# Minibinder mutations against an Escallonia Bet v I/Major latex protein domain-containing protein

Target sequence (possibly one domain of the protein): MHGVLSSEVTVDVPASEAWDLYGTLKLMDVVIPEFFASIDVLKGDGEVGTVLKLFFNPGALFYAFEETIVTIDEEKMIKETDASKGGYLDMGFNLYRIRYDVIPTGEKSCITRVTVEYDLKEGWISNASHVSLVPFIGFLRVGSVYLLANTQS

Starting binder sequence: DEKIRAEAREFLDFILSQSDEDKKRNVKAFLDFLEKNGLPADFFEDDGDDDLRDKVRKILDEE

The predicted pose of the binder on its target:
Amino acid sequence: MHGVLSSEVTVDVPASEAWDLYGTLKLMDVVIPEFFASIDVLKGDGEVGTVLKLFFNPGALFYAFEETIVTIDEEKMIKETDASKGGYLDMGFNLYRIRYDVIPTGEKSCITRVTVEYDLKEGWISNASHVSLVPFIGFLRVGSVYLLANTQS
Amino acid sequence: DEKIRAEAREFLDFILSQSDEDKKRNVKAFLDFLEKNGLPADFFEDDGDDDLRDKVRKILDEE
């Protein structure tokens, strides 16, 4: 079973500033650790092939998993990471991909968008109920606070 | 400033829609996040939104 979920937030900052957050490891440094997970960089430096291990707070679906950056398109401002070990892959997912996009809407405005794309094995389709945009909407909202605080003119 | 306050209110509203366990942890983490980014961690006290202020105060007092 293939699924795609997406949400977006408009932010009054230049797209390049938003891309610095969402297109790099900065998101995993200044946003995600505050609220969602502890993060280790196992390999890489933010380029394609970078491997991150995320450790979640108690009560989550699983304790930890690894994800790998599989796409960085600087011209289109698109970054994608795939679950690559444990976590969702232990729950019957063939694919669990997070995509961040930054879309310019003016010299000092942009849209920041998060997309979850997934594929579940036959016999595991009930686990679609564990795919939610809610945490990622949270990422976009607190990311907007960060961007406005660090690019306010 | 007005835009930052508006976004901070939106994120607090998002947090306040979560489970009680997540609310408590995330309100405190968000106030710390504001300080780390040079923003007033007490912005909700001086905001004109009494409902938001009261909800945040209750969470902080329960700890």
């Amino acid at each position: 079973m293939h699924g795609v979920l997406s949400s977006e937030v408009t932010v009054d900052v230049p797209a390049s500033e938003a891309w610095d957050l969402y297109g790099t490891l900065k998101l995993m440094d200044v946003v995600i650790p505050e609220f969602f997970a502890s993060i280790d960089v196992l390999k890489g430096d933010g380029e394609v092939g970078t491997v991150l291990k995320l450790f979640f707070n108690p009560g989550a679906l699983f304790y930890a998993f690894e994800e790998t950056i599989v796409t960085i398109d600087e011209e289109k401002m698109i970054k994608e990471t795939d679950a690559s070990k444990g976590g969702y892959l232990d729950m019957g997912f063939n694919l669990y991909r997070i995509r961040y996009d930054v879309i310019p809407t003016g010299e000092k405005s942009c849209i920041t968008r998060v997309t979850v794309e997934y594929d579940l094995k036959e016999g595991w389709i009930s686990n679609a109920s564990h795919v939610s945009l809610v945490p990622f909407i949270g990422f976009l909202r607190v990311g907007s606070v960060y961007l406005l605080a660090n690019t306010q003119s | 400033d007005e835009k930052i306050r508006a976004e901070a209110r939106e994120f607090l509203d998002f947090i306040l829609s979560q489970s009680d366990e997540d609310k408590k942890r995330n309100v405190k983490a968000f106030l710390d996040f504001l300080e780390k980014n040079g923003l007033p961690a007490d912005f909700f006290e001086d905001d004109g939104d009494d409902d938001l202020r009261d909800k945040v105060r209750k969470i902080l007092d329960e700890e």

Nothing here was measured; all structures and effects on binding are computed predictions.

## Trial 1: glutamate 7 to serine and lysine 36 to histidine

These binder mutations were evaluated together, and the predicted effect on binding was strongly unfavorable. Glu7, in the first helix, had lain against target Ser144 and Leu148, while Lys36, in the second, had formed a salt bridge with target Glu34. The variant could not be placed confidently. Serine may have been too short, or histidine too weakly charged.

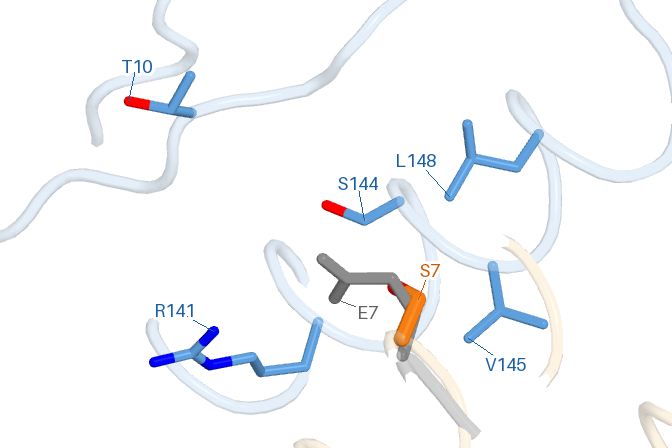
Glutamate 7 to serine near target Arg141, Ser144 and Leu148, with the old side chain gray, the new one orange and target residues blue. These views use one predicted model apiece and draw its polar contacts as dashes; a bond that most other predictions lack is treated as absent in the text.

## Trial 2: lysine 28 to arginine

Computed against the running best, still the starting design, this mutation came out negative for binding. Lys28, in the second helix, had no stable contact with the target, and arginine preserved its charge, yet the modelled pose became unreliable. The contacts offered no explanation.

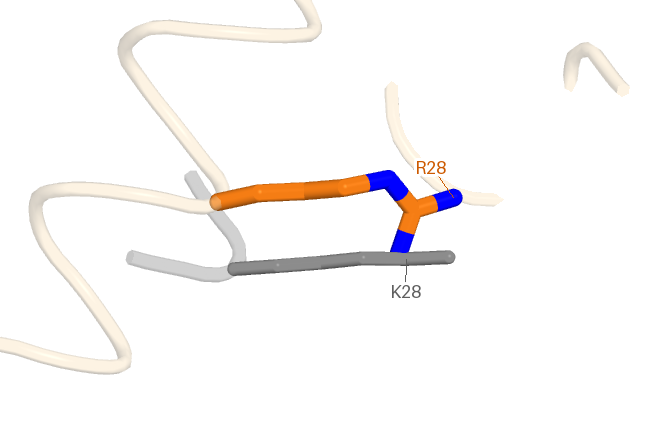
Lysine 28 to arginine, with no target residue close enough to draw.

## Trial 3: glutamate 10 to aspartate, leucine 34 to tyrosine and lysine 36 to glutamine

Consider this combination, which greatly worsened predicted binding. Binder Glu10 and Leu34 had only grazed target Arg141 and Val145, respectively. No dependable pose emerged. Neutral glutamine could not replace Lys36's salt bridge to target Glu34, a plausible cost, although the other mutations may have contributed.

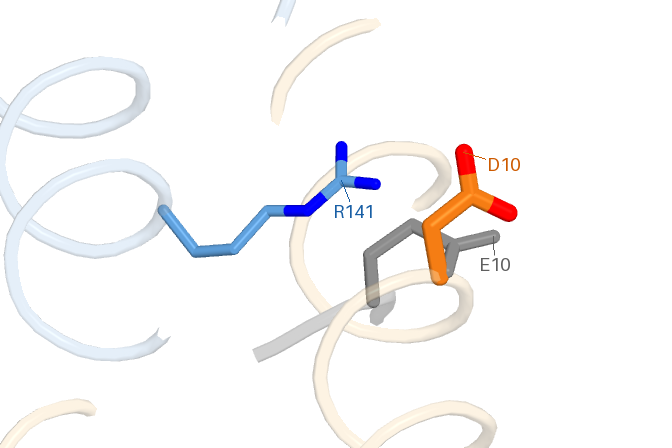
Glutamate 10 to aspartate beside target Arg141.

## Trial 4: aspartate 1 to methionine, isoleucine 4 to phenylalanine and alanine 29 to phenylalanine

Think of this set as a predicted downgrade to binding. Binder Asp1 had no lasting contact, but Ile4 had rested on target Leu148 and Ala29 on target Phe35. The variant's placement was uncertain. Two added rings may have crowded places that smaller side chains already filled.

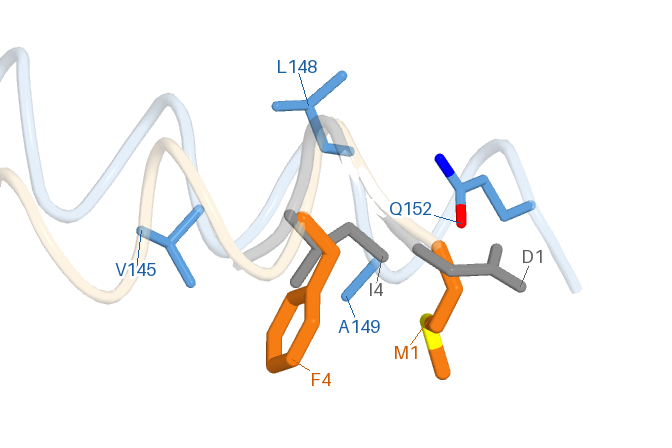
Isoleucine 4 to phenylalanine and aspartate 1 to methionine near target Val145, Leu148, Ala149 and Gln152.

## Trial 5: phenylalanine 11 to tryptophan and phenylalanine 14 to lysine

Against the running best, this pair was predicted to make a much poorer binder. In the first helix, Phe11 had nestled among target Phe35, Gly138, Arg141 and Val142, and Phe14 had covered target Val134 and Gly138. No convincing pose remained. Glycine leaves room for a ring to lie close to the target helix; tryptophan may have overfilled that space, or lysine brought charge onto a nonpolar surface.

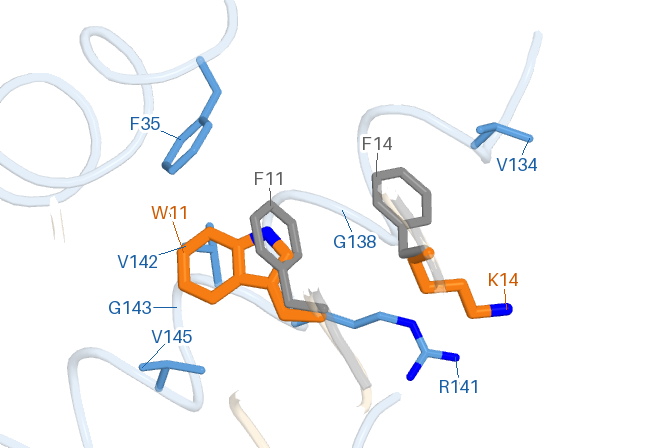
Phenylalanine 11 to tryptophan and phenylalanine 14 to lysine, laid onto the earlier pose near target Phe35, Val134, Gly138 and Val142.

## Trial 6: glutamate 10 to glutamine, phenylalanine 30 to leucine and aspartate 32 to histidine

The computed verdict on these mutations was strongly unfavorable for binding. Binder Phe30 had pressed against target Phe35 and Val142, whereas Glu10 only brushed target Arg141 and Asp32 had no consistent partner. With no trustworthy pose, lost aromatic packing at position 30 was a likely but unproven cause.

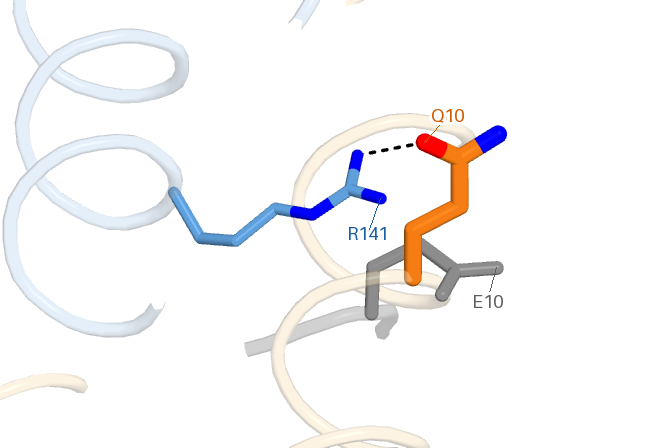
Glutamate 10 to glutamine beside target Arg141.

## Trial 7: glutamate 7 to phenylalanine and arginine 25 to serine

Compared with the running best, the computed outcome was negative for binding. Binder Glu7 had met target Ser144 and Leu148, and Arg25 had reached Asn57 in a target loop. The complex became uncertain. A rigid ring may have suited the partly polar site poorly, and serine probably lacked arginine's reach.

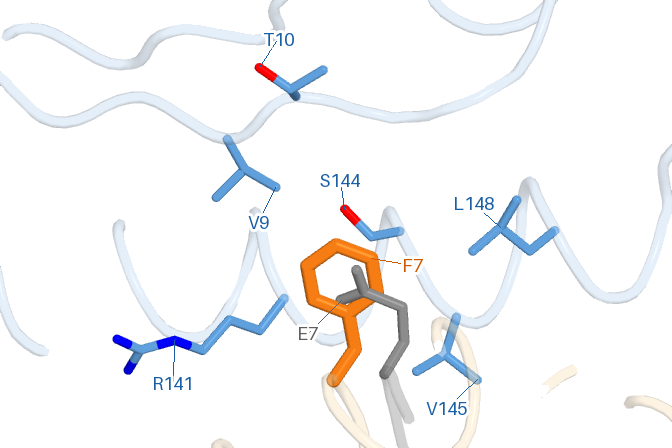
Glutamate 7 to phenylalanine near target Arg141, Ser144 and Leu148.

## Trial 8: lysine 3 to glutamine and asparagine 37 to arginine

Consider these two mutations, which sharply weakened predicted binding. Binder Lys3 had formed a salt bridge with target Asp12, and Asn37 a hydrogen bond with target Asn150. No reliable pose was found. Removing one charge and lengthening the other side chain may have disturbed both polar anchors.

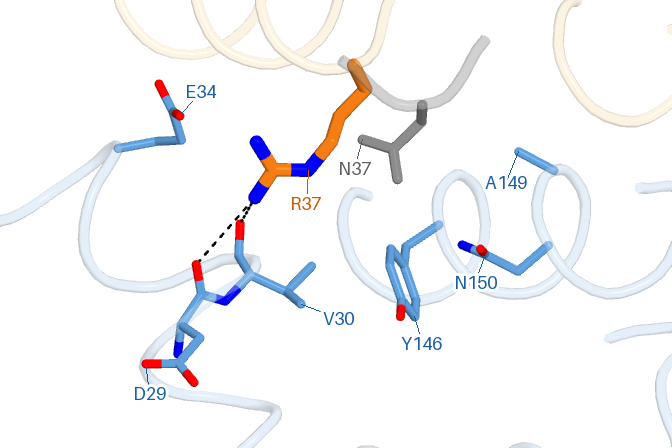
Asparagine 37 to arginine near target Glu34, Tyr146 and Asn150.

## Trial 9: lysine 36 to arginine

Think of this mutation as a predicted upgrade to binding. Arg36 kept the salt bridge to target Glu34, and binder Asn26 gained packing against target Phe35. Arginine's broad guanidinium group can engage both carboxylate oxygens, which may have steadied the second helix. This design became the running best.

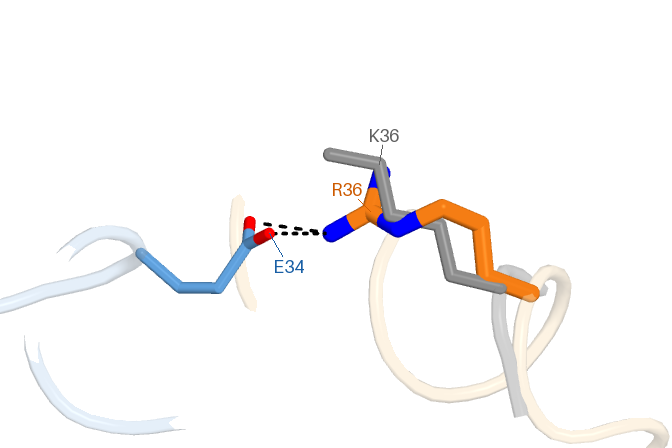
Lysine 36 to arginine beside target Glu34.

## Trial 10: arginine 36 to asparagine, asparagine 37 to leucine and leucine 39 to valine

Against the running best, this trio was predicted to make a poorer binder. Asn36 lost the bridge to target Glu34. Leu37 traded the hydrogen bond with target Asn150 for packing on Tyr146 and Ala149, and the shorter Val39 nearly lost touch with Ala149. Binder Phe11 and Phe30 gained contacts with target Glu34, but Asn26 and Ala29 left target Phe35. The new contacts apparently did not repay the losses.

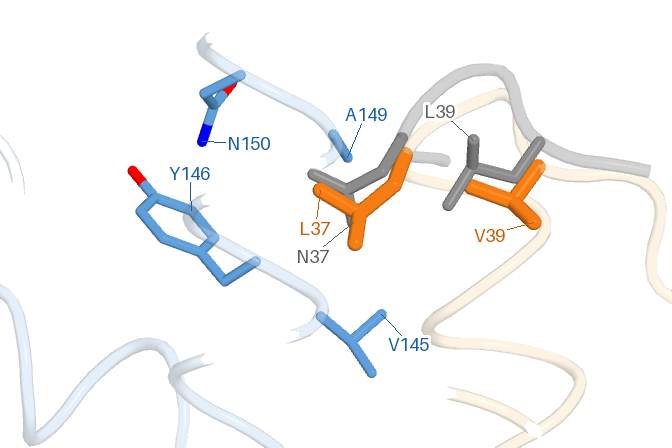
Asparagine 37 to leucine and leucine 39 to valine near target Tyr146, Ala149 and Asn150.

## Trial 11: glutamate 7 to arginine, phenylalanine 11 to leucine and phenylalanine 33 to arginine

When these mutations were evaluated for binding, the prediction was strongly unfavorable. Binder Phe11 and Phe33 had both contacted target Phe35 and Val142, with Phe33 also reaching Tyr146. The variant had no credible pose. Shrinking one ring and replacing the other with a charge probably undermined the hydrophobic center, though the charge reversal at position 7 could also have mattered.

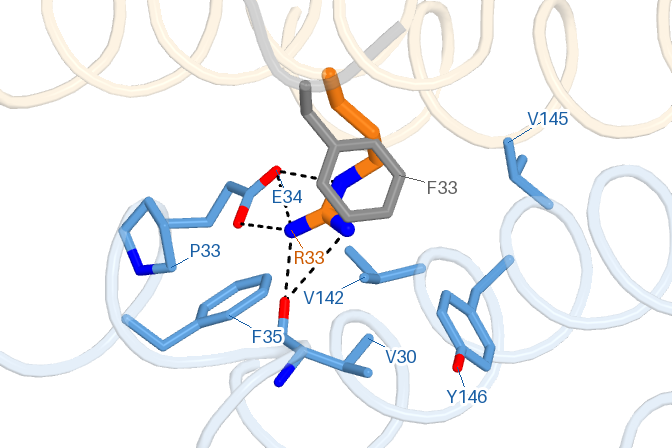
Phenylalanine 33 to arginine near target Phe35, Val142 and Tyr146.

## Trial 12: isoleucine 4 to leucine and phenylalanine 33 to leucine

Computed against the running best, this pair came out negative for binding, and the pose shifted. Leu4 added target Val145 and Ala149 to its Leu148 contact. Leu33 kept target Val142 and gained Val145, but lost Phe35 and Tyr146. Despite some gains elsewhere, binder Phe11 also left target Gly138. The missing aromatic contacts suggested that position 33 was the liability.

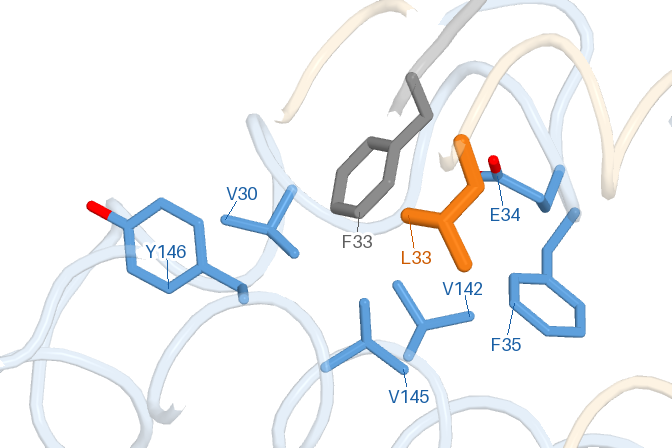
Phenylalanine 33 to leucine near target Phe35, Val142, Val145 and Tyr146.

## Trial 13: glutamate 7 to arginine and phenylalanine 14 to leucine

Consider this pairing, which left predicted binding far worse. Binder Glu7 had lain along target Ser144 and Leu148, and Phe14 had spanned target Phe36, Val134 and Gly138. The pose was unresolved. Arginine may have been repelled by nearby target Arg141, or leucine may have covered too little surface.

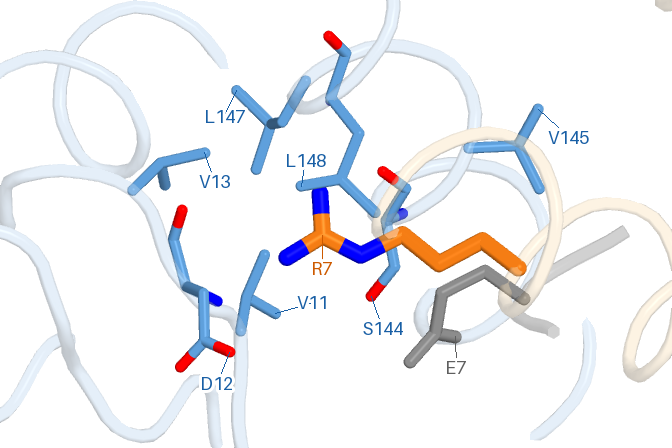
Glutamate 7 to arginine, laid onto the earlier pose near target Asp12, Ser144 and Leu148.

## Trial 14: isoleucine 4 to glutamate, glutamate 7 to methionine and glutamate 10 to proline

Think of these first-helix mutations as a large predicted downgrade to binding. The original residues had contacted target Leu148, Ser144 and Arg141, and the variant found no secure placement. Glutamate put charge where a hydrophobic contact had been, and proline, which lacks a backbone amide hydrogen, may have disrupted the helix.

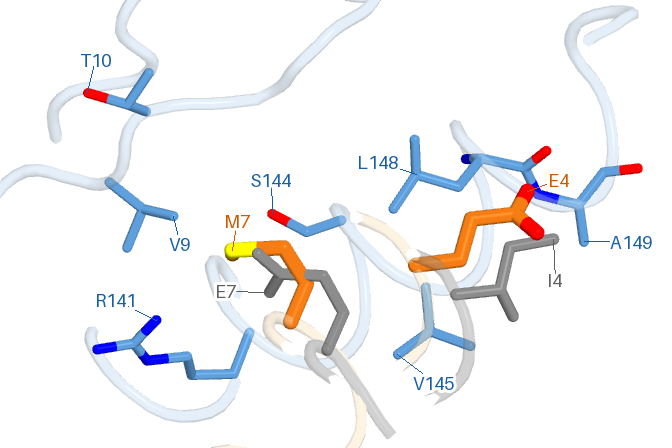
Glutamate 7 to methionine and isoleucine 4 to glutamate near target Arg141, Ser144 and Leu148.

## Trial 15: glutamate 10 to lysine and phenylalanine 33 to leucine

Relative to the running best, these mutations were predicted to leave a far poorer binder. Binder Glu10 had leaned on target Arg141, and Phe33 on target Phe35, Val142 and Tyr146. No firm pose resulted. Leucine 33 had kept a pose in trial 12, so lysine's positive charge beside Arg141 may have added a penalty.

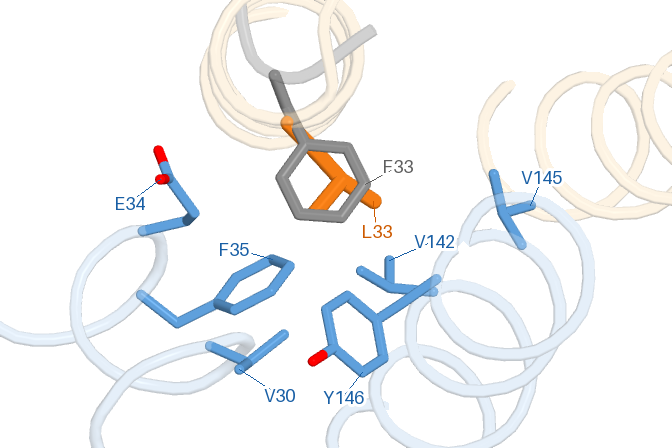
Phenylalanine 33 to leucine among target Phe35, Val142 and Tyr146.

## Trial 16: glutamate 7 to methionine and phenylalanine 33 to tyrosine

The predicted effect of this pair on binding was strongly unfavorable, with the pose left in doubt. Tyrosine kept the ring that had met target Phe35, Val142 and Tyr146, but its hydroxyl may have been hard to bury. Methionine also removed the acid beside target Ser144, so neither mutation could be singled out.

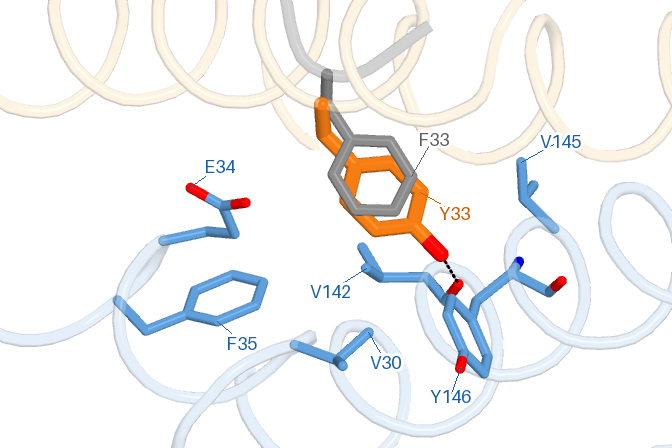
Phenylalanine 33 to tyrosine near target Phe35, Val142 and Tyr146.

## Trial 17: isoleucine 4 to leucine, glutamate 10 to isoleucine and lysine 28 to arginine

Computed against the running best, this set came out positive for binding. Leu4 again extended from target Leu148 to Val145 and Ala149, Ile10 kept the packing on target Arg141, and Arg28 stayed off the interface. Binder Phe14 lost target Phe36, and Leu39 lost Ala149. Broader nonpolar coverage may have helped, but no mutation could be credited individually. All three were carried forward, including Arg28, which had fared worse alone.

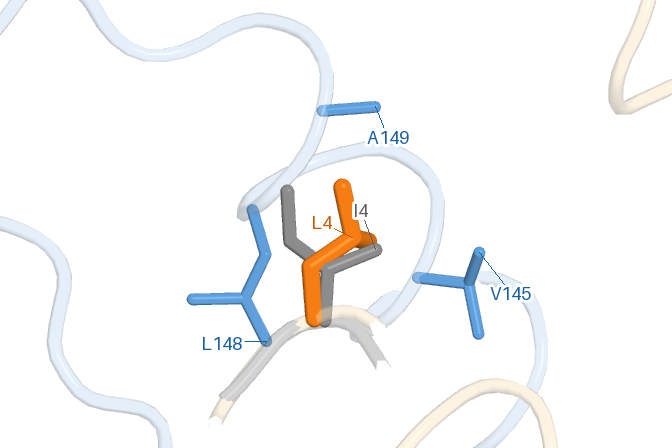
Isoleucine 4 to leucine near target Val145, Leu148 and Ala149.

## Trial 18: aspartate 1 to asparagine and phenylalanine 43 to tyrosine

Consider these two loop mutations, which improved predicted binding. Neither binder position held a persistent target contact before or after, so the contacts did not explain the gain. Both were kept in the running best.

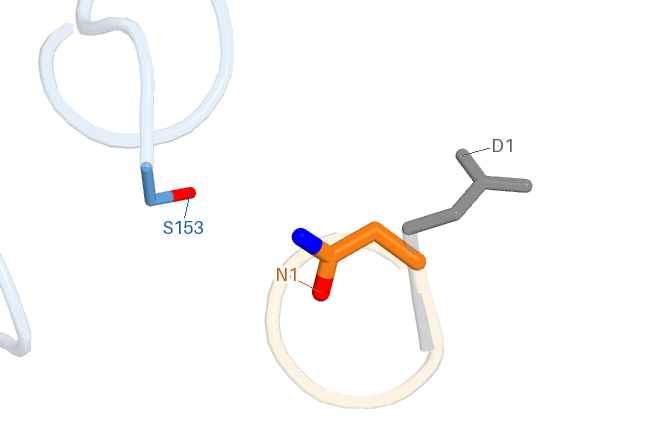
Aspartate 1 to asparagine near target Ser153.

## Trial 19: isoleucine 10 to serine and glutamine 18 to arginine

Think of this pair as a major predicted downgrade to binding. Ser10 replaced packing on target Arg141 with a hydrogen bond, and Arg18, in a loop, newly reached target Val134. However, binder Glu7 lost a salt bridge to Arg141, while Ala29 and Phe30 left target Phe35, with Phe30 meeting Val142 instead. Serine may have drawn Arg141 away from a better partner.

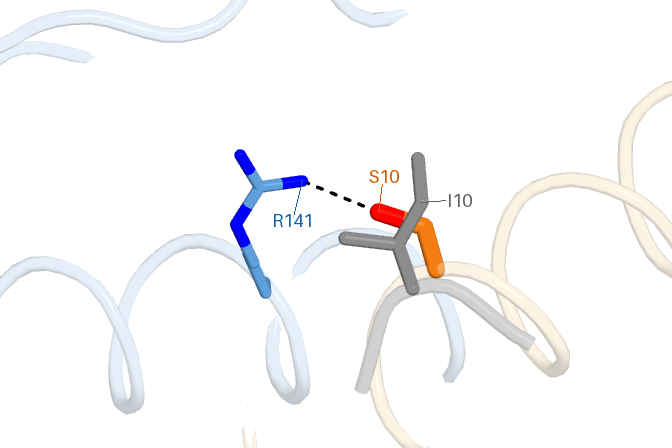
Isoleucine 10 to serine beside target Arg141.

## The resulting design

The best design overall came from trial 18. It carried Asn1, Leu4, Ile10, Arg28, Arg36 and Tyr43, had a confidently modelled interface, and was predicted to bind far better than the start.

Final binder sequence: NEKLRAEARIFLDFILSQSDEDKKRNVRAFLDFLERNGLPADYFEDDGDDDLRDKVRKILDEE

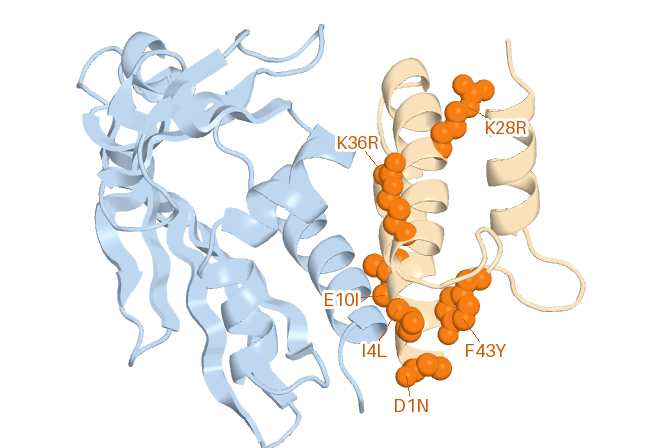
The final complex, with the target pale blue, the binder pale orange and side chains that differ from the start as orange spheres.

## What the predictions favored

The predictions favored phenylalanines at binder positions 11, 14, 30 and 33, covering target Phe35, Phe36 and the helical face from Val134 to Tyr146. Around them, they favored leucine at 4 against target Val145, Leu148 and Ala149, isoleucine at 10 against target Arg141, and a small alanine at 29 beside target Phe35.

The preferred polar partners were binder Lys3 for target Asp12, Glu7 for target Arg141, Arg25 for target Asn57, Arg36 for target Glu34, and Asn37 for target Asn150. Arginine at 36 was the only improvement isolated by a single mutation.

The predictions argued against resizing those phenylalanines, putting charge on hydrophobic patches, removing salt bridges, or placing proline in the first helix. Because most mutations came in groups, these cautions rested on combinations and were less certain for any one position.